Engineer: The target is the actinorhodin polyketide synthase acyl carrier protein from an unclassified Amycolatopsis.

Target sequence: MSHFGPVELQKIIDSCVGTDDNIRITEGNVDDKFADLGYDSLAVYEIATRVQDDLGIPVSDEQIDAMKTPRQLIEFVGESLAPAR

Starting binder: SERQREAFDELEKAALGIYRRAKQILKAKVKDEGEAEEAISNIRDALQALINDPSLAELFINALGVAGEKYSDEILELANKAKEKVEEYKAAN

Predicted starting complex, target first:
């Protein structure tokens, strides 16, 4: 049902992080570290908190600290939205 | 030094977590979304200042205190926790 990929992640980023020099998330860079794409720890915490608030997916501080790349966040969200199996 | 870097990392991690919790409380307790966003923005700006320069940590503590006095004793407790973490940082440096 729900699809969560780079486009959906970028929409969240746009809603809570400025459009400064940050590199936009694409299929080509989802495995790069957030830090290498210009997102500092505060930005990642903001993004994860927006995911939690908008999608109703609990995201702990420990989980945020463990997710270093956009792919890891995308997969986390996808797993959280999937029916229990 | 390695000790100073580790102490800063611990302060930053604690402050980020405190900010997330304060934001959650403000969104839950402050009915006017514009008022909530202003309080959140003040805390976020102070957090950014702390991350850029730990000697400015009192700005973060103060922003939490102001929001706590206005809206929630729970945020006042977060201000106290932030103060404790800042003191731990200073003791390590």
């Amino acid at each position: 049902m729900s699809h969560f990929g780079p486009v959906e992640l970028q929409k969240i980023i746009d809603s809570c992080v400025g459009t400064d020099d940050n590199i936009r998330i694409t299929e080509g860079n989802v495995d790069d570290k957030f830090a290498d794409l210009g997102y500092d720890s505060l930005a990642v915490y903001e993004i994860a908190t927006r995911v939690q608030d908008d999608l109703g997916i609990p995201v702990s501080d420990e989980q945020i600290d463990a997710m270093k790349t956009p792919r890891q966040l995308i997969e986390f969200v996808g797993e959280s939205l999937a029916p229990a199996r | 030094s390695e000790r100073q870097r580790e102490a800063f990392d611990e302060l930053e991690k604690a402050a980020l977590g405190i900010y997330r919790r304060a934001k959650q409380i403000l969104k839950a307790k402050v009915k006017d979304e514009g008022e909530a966003e202003e309080a959140i923005s003040n805390i976020r700006d102070a957090l950014q200042a702390l991350i850029n320069d730990p000697s400015l940590a009192e700005l973060f503590i103060n922003a939490l205190g102001v929001a706590g006095e206005k809206y929630s004793d729970e945020i006042l407790e977060l201000a106290n926790k932030a103060k404790e973490k800042v003191e731990e940082y200073k003791a390590a440096n």

Analyst: All structures and binding effects discussed here are computed predictions, not experimental measurements.

Engineer: What happens when the binder takes K13L and Y19H in helix 1, plus R44I in helix 2?

Analyst: This variant scores far below the starting design, our baseline. Binder Y19 lies against target L42 and hydrogen-bonds to target E46, which also pairs with binder R44. The variant cannot be placed reliably on the target. Lost support for E46 may contribute, but the swaps cannot be separated.

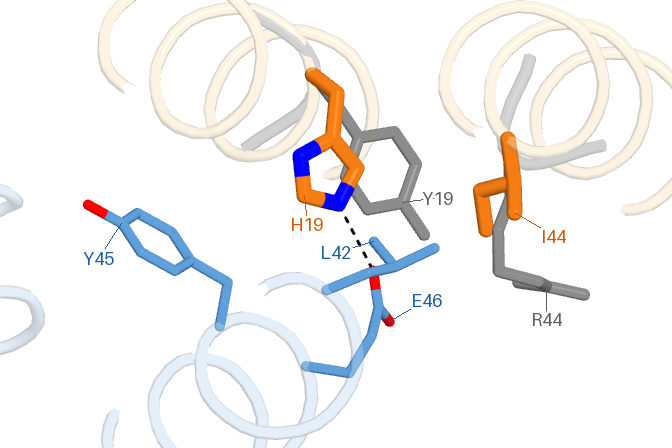
Binder Y19H and R44I beside target L42, Y45 and E46, with old side chains gray, new ones orange and target residues blue. Each close-up shows one of several predicted models, with close polar atoms joined by dashes; the description keeps to bonds found in a majority of the models.

Engineer: What about K13R, K23H and K27N, along helix 1?

Analyst: That ranks lower. Binder R13 gains a salt bridge to target D65, but the bridges from binder K23 to target E46 and binder K27 to target D53 disappear. Histidine and asparagine are shorter and largely uncharged, so those losses plausibly outweigh the gain.

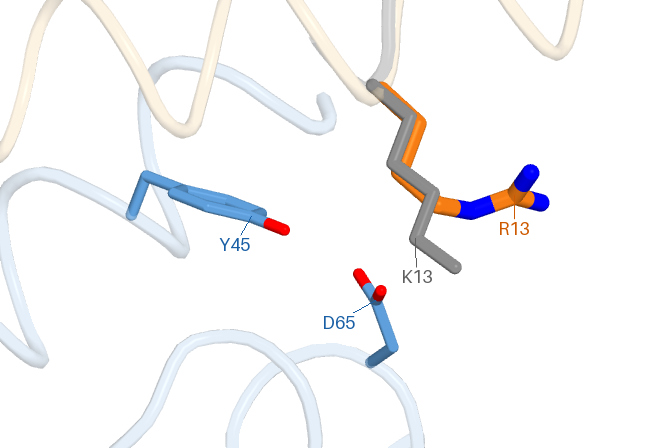
Binder K13R near target Y45 and D65.

Engineer: And R20E alone, in the same helix?

Analyst: It is expected to reduce affinity sharply. Binder R20 rests against target Y45 and I64, hydrogen-bonds to target T49, Q52 and the V59 backbone, and forms a salt bridge with target D61. Glutamate cannot donate those hydrogen bonds and would face a like charge, which probably explains why no dependable binding arrangement emerges.

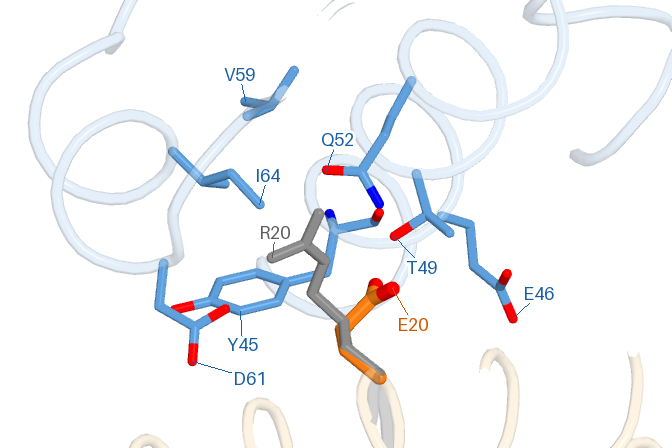
Binder R20E overlaid on the baseline pose, among target Y45, T49, Q52, V59, D61 and I64.

Engineer: How do K13E, L16M and I51V fare?

Analyst: They come out far behind in the prediction, with no settled placement. Binder L16 nestles against target S41, L42 and Y45, while binder I51, in helix 2, grazes target L42. Flexible methionine may fit less snugly, and binder E13 may repel target D65, though neither effect is isolated.

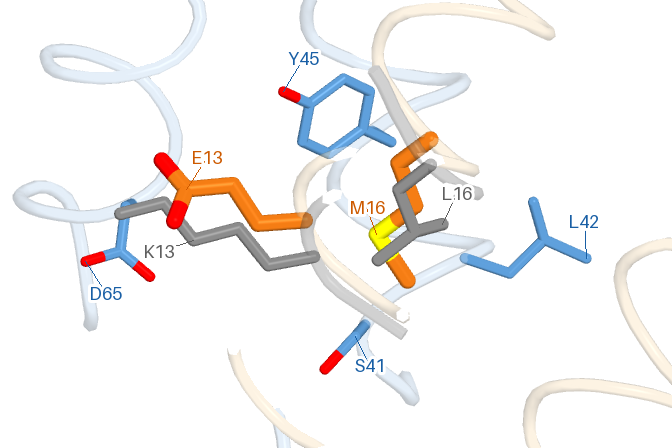
Binder L16M and K13E with target S41, L42, Y45 and D65.

Engineer: What does K13A do by itself?

Analyst: It scores below the baseline. Binder K13 only brushes target D65, and alanine keeps no steady contact. Even a glancing polar side chain seems useful here.

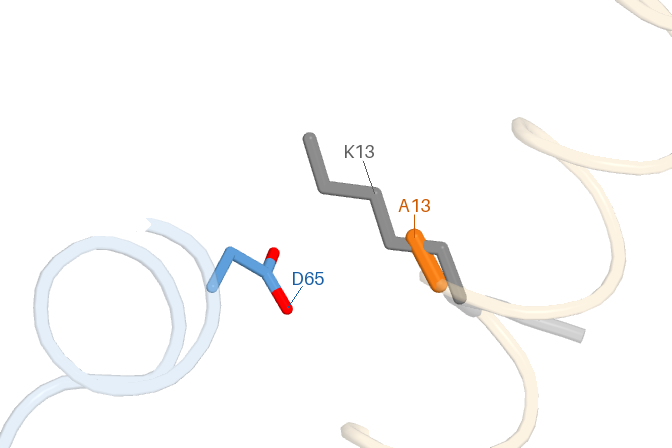
Binder K13A opposite target D65.

Engineer: What comes of L16I and G17H in helix 1, with L47M in helix 2?

Analyst: The variant ranks much lower, and its position on the target is unresolved. In the baseline, binder L16 sits against target S41, L42 and Y45, while binder G17 has only slight contact with target Y45 and D61, as does binder L47 with target L42. Isoleucine branches closer to the backbone and may fit poorly, or histidine's ring may crowd its neighbors, but no one swap can be blamed.

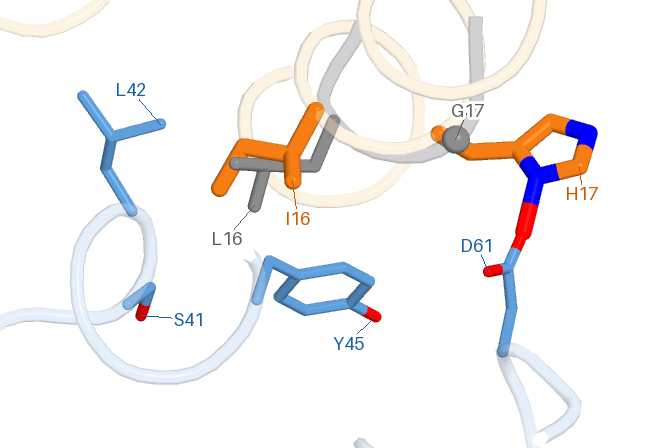
Binder L16I and G17H near target S41, L42, Y45 and D61.

Engineer: And K13Q?

Analyst: The ranking is essentially unchanged, so K13 stays. Where lysine only brushes target D65, glutamine lies against it and forms a hydrogen bond. Set beside alanine, this suggests that reach and polarity can suffice without a positive charge.

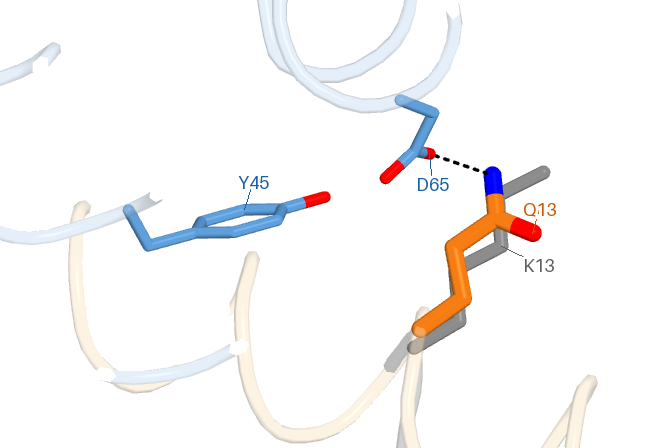
Binder K13Q beside target Y45 and D65.

Engineer: One helical turn along, what does G17R do?

Analyst: It is expected to enhance affinity and becomes the baseline. Glycine, lacking a side chain, scarcely reaches target Y45 and D61. Arginine lies along both and forms salt bridges with target E62 and D65, while binder K13 settles against D65 too. A long chain with a positive tip appears well matched to an aromatic ring beside an acidic patch.

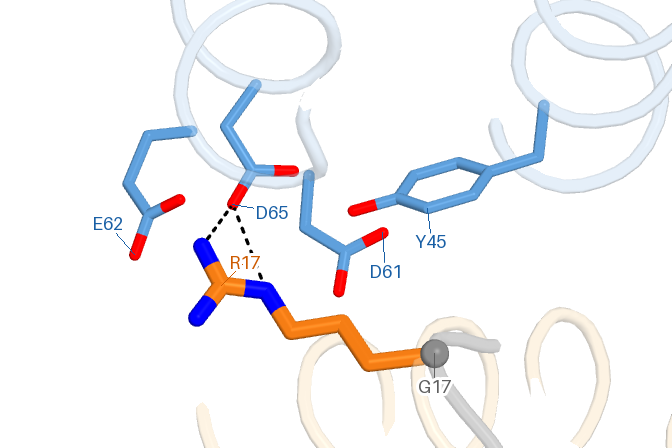
Binder G17R with target Y45, D61, E62 and D65.

Engineer: With R17 in place, what about E33K in helix 2, L56G in a loop and L59K in helix 3?

Analyst: The variant ranks about level, and the swaps are not kept. None of these positions holds a target contact before or after, which fits the result.

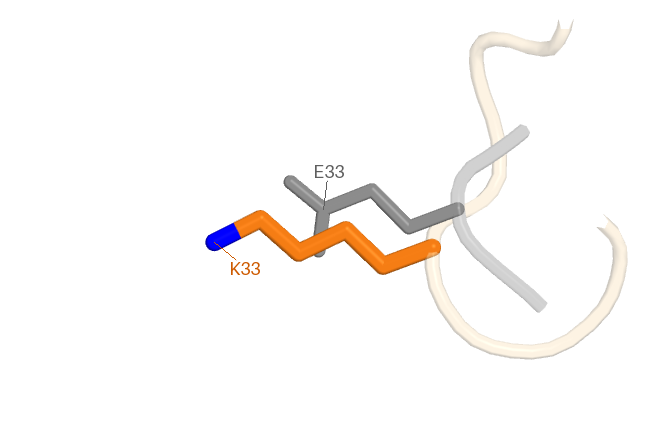
Binder E33K, with no target residue close enough to appear.

Engineer: How about K23Y and K27F in helix 1, with Q48M in helix 2?

Analyst: Together they score far below the baseline. Binder Y23 leans on target T49 and R50, binder F27 on target R50, and binder M48 on target L42. Other contacts form too, including a bridge from binder R17 to target D61. However, binder K23's bridge to target E46 goes, as does binder K13's packing against target D65. Added hydrophobic contact apparently cannot make up for what is lost.

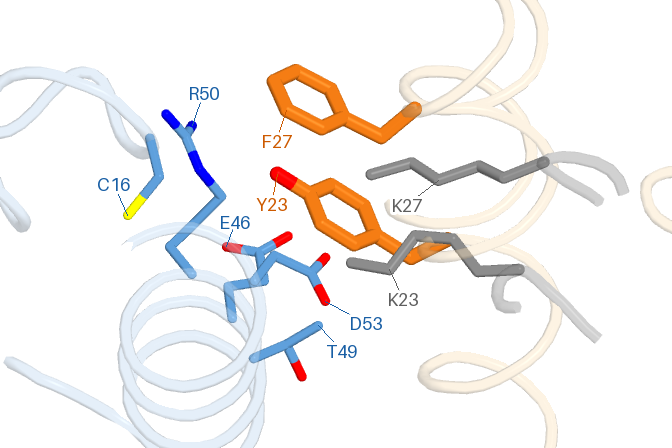
Binder K23Y and K27F near target E46, T49, R50 and D53.

Engineer: What follows from E12I, L16I and R20P, all in helix 1?

Analyst: A large drop in predicted affinity, with the binder's position left uncertain. Binder E12 only skims target S41, whereas binder L16 and R20 are central contacts. Proline removes arginine's polar network and tends to disrupt helices, making it a likely contributor, though the other swaps may also matter.

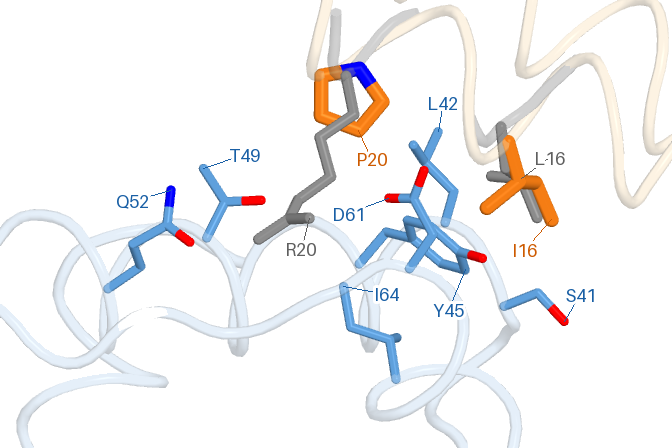
Binder R20P and L16I overlaid on the baseline pose, with target S41, L42, Y45, T49, Q52 and D61.

Engineer: What does K23H do on its own?

Analyst: It ranks lower. Lysine's salt bridge with target E46 gives way to faint contact with target T49 and D53. This supports a role for a long, positive side chain here, and suggests K23H contributes to the earlier result with K13R and K27N.

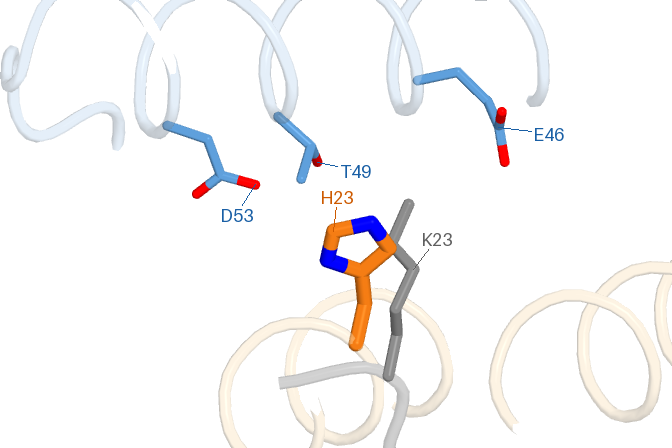
Binder K23H beside target E46, T49 and D53.

Engineer: And R17N, Y19R and K23R together?

Analyst: That variant falls far behind in the prediction and has no trustworthy docked structure. Asparagine probably cannot replace binder R17's bridges to target E62 and D65, and Y19R removes the ring lying against target L42. K23R preserves charge, but its own effect is unknown.

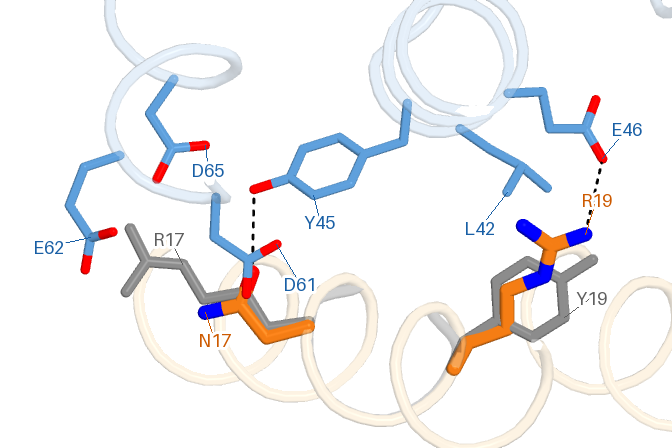
Binder R17N and Y19R with target L42, Y45, E46, D61, E62 and D65.

Engineer: Where do E12L, L16W and R44V land?

Analyst: Far below the baseline, without a reliable placement. Tryptophan may be too bulky for the spot binder L16 occupies against target S41, L42 and Y45. Valine also cannot reproduce binder R44's salt bridge to target E46, so several causes are possible.

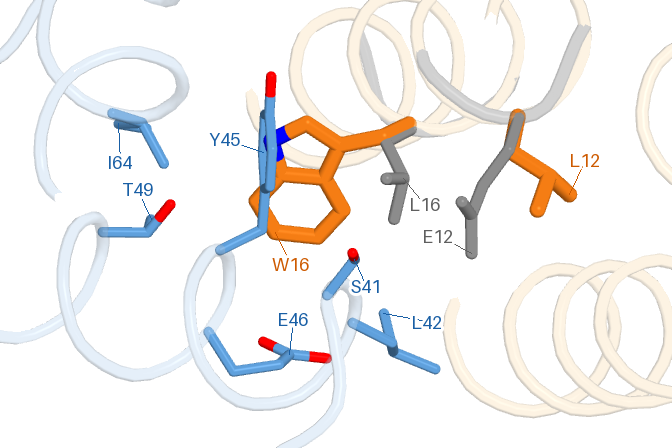
Binder L16W and E12L overlaid on the baseline pose, near target S41, L42 and Y45.

Engineer: What about A7K and A15M in helix 1, with K81E in helix 4?

Analyst: They roughly tie with the baseline and are not carried forward. Neither the old nor the new residues engage the target steadily. Binder Q48 gains contact with target L42, without evident benefit.

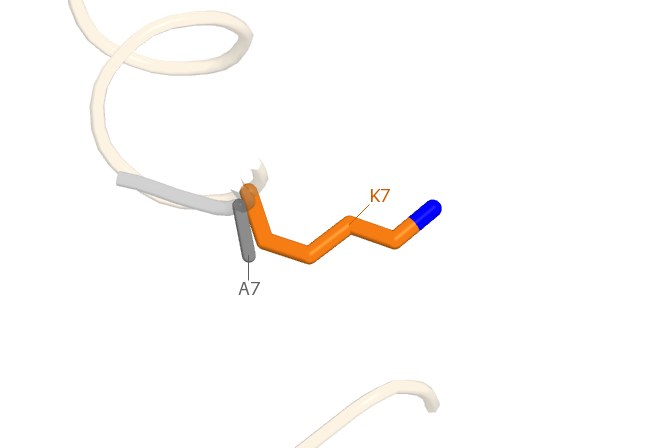
Binder A7K, with no target residue near enough to draw.

Engineer: What does D9E do?

Analyst: Predicted affinity stays about the same, so D9 remains. The swap lengthens an acidic side chain in helix 1, but neither version makes lasting contact with the target.

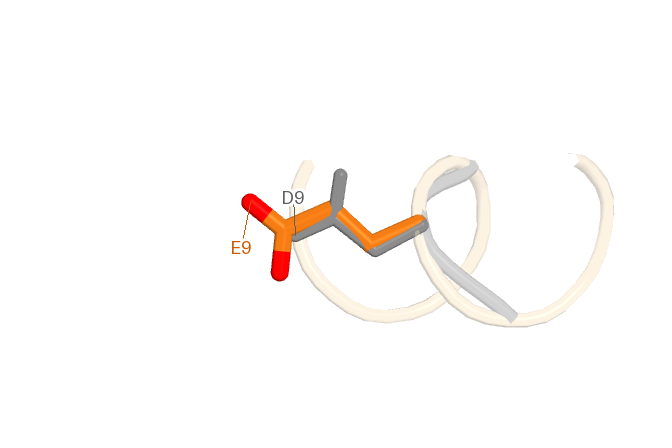
Binder D9E, with no target residue within drawing range.

Engineer: How do L16M, R20W and K23H compare?

Analyst: They rank much lower, and no clear binding arrangement is predicted. K23H is already unfavorable alone. Tryptophan also lacks the charge binder R20 offers target D61 and much of its hydrogen-bonding capacity, so bulk is probably a poor substitute. Methionine's share is unresolved.

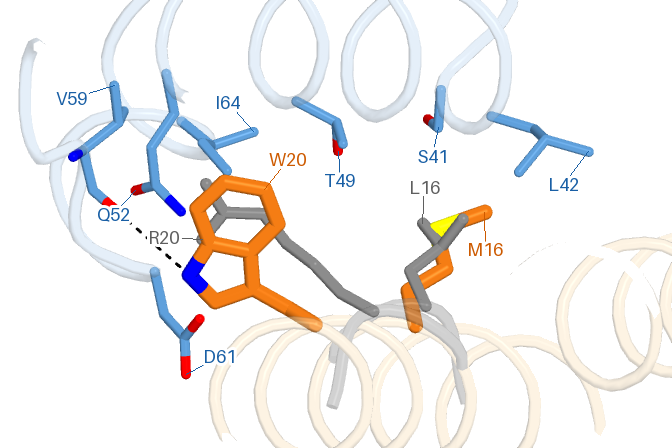
Binder R20W and L16M among target S41, L42, T49, Q52, V59, D61 and I64.

Engineer: And L16I, R20E and I51L?

Analyst: A steep reduction in affinity is expected, again with uncertain placement. R20E alone has a similar effect on the starting design, so an acid facing target D61 could be enough. That reveals little about exchanging leucine and isoleucine near target L42.

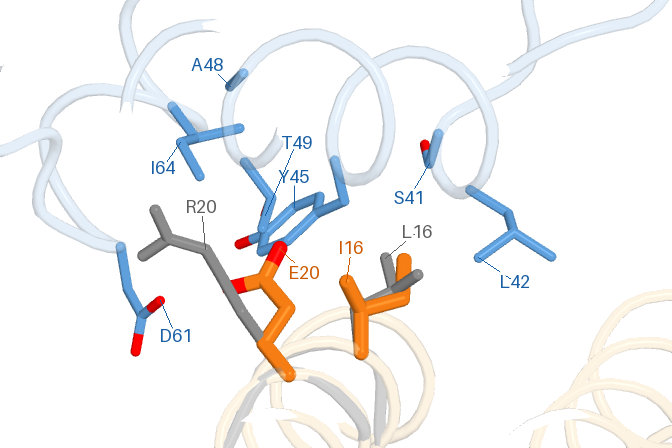
Binder R20E and L16I overlaid on the baseline pose, with target S41, L42, Y45, T49, D61 and I64.

Engineer: What about L50F in helix 2, with the loop swaps S55A and N93Q?

Analyst: This variant comes out ahead in the prediction and becomes the baseline. None of these positions contacts the target steadily before or after, so direct contacts do not explain it. Elsewhere, binder Q48 gains a hydrogen bond to target D40 and rests against target L42. A subtle shift of helix 2 is possible, but no single swap can take the credit.

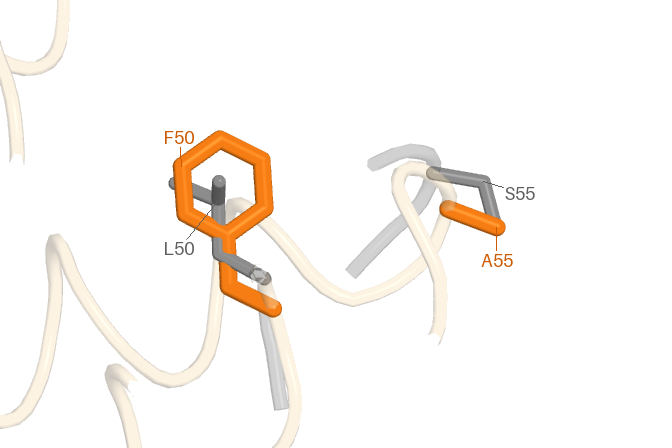
Binder L50F and S55A, with no target residue close enough to show.

Engineer: Which design ranks highest overall?

Analyst: The one carrying G17R, L50F, S55A and N93Q. It scores far above the start, and its interface is predicted with confidence.

Final binder: SERQREAFDELEKAALRIYRRAKQILKAKVKDEGEAEEAISNIRDALQAFINDPALAELFINALGVAGEKYSDEILELANKAKEKVEEYKAAQ

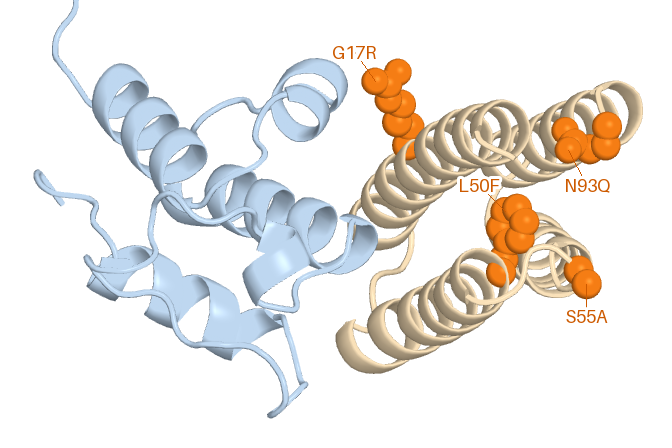
The final complex, with the target pale blue, the binder pale orange and side chains that differ from the start as orange spheres.

Engineer: What does this target want from a binder?

Analyst: The predictions favor a helix presenting long, positive side chains to an acidic surface. Binder R20 anchors a polar network with target T49, Q52, V59 and D61, and binder R17 reaches target E62 and D65. Binder K23 pairs with target E46, and binder K27 with target D53, although K27 is never swapped alone. At binder position 13, lysine or glutamine suits target D65 better than alanine.

Beside those charges, the favored designs keep binder L16 and Y19 over the patch around target L42 and Y45, though the evidence comes from combined swaps. In the final model, binder E12 and Q48 add hydrogen bonds to target S41 and D40, respectively.

The predictions argue most clearly against an acid at binder position 20, histidine at 23 and alanine at 13. Less directly, they disfavor proline in the contact helix and trading its charged contacts for aromatic bulk.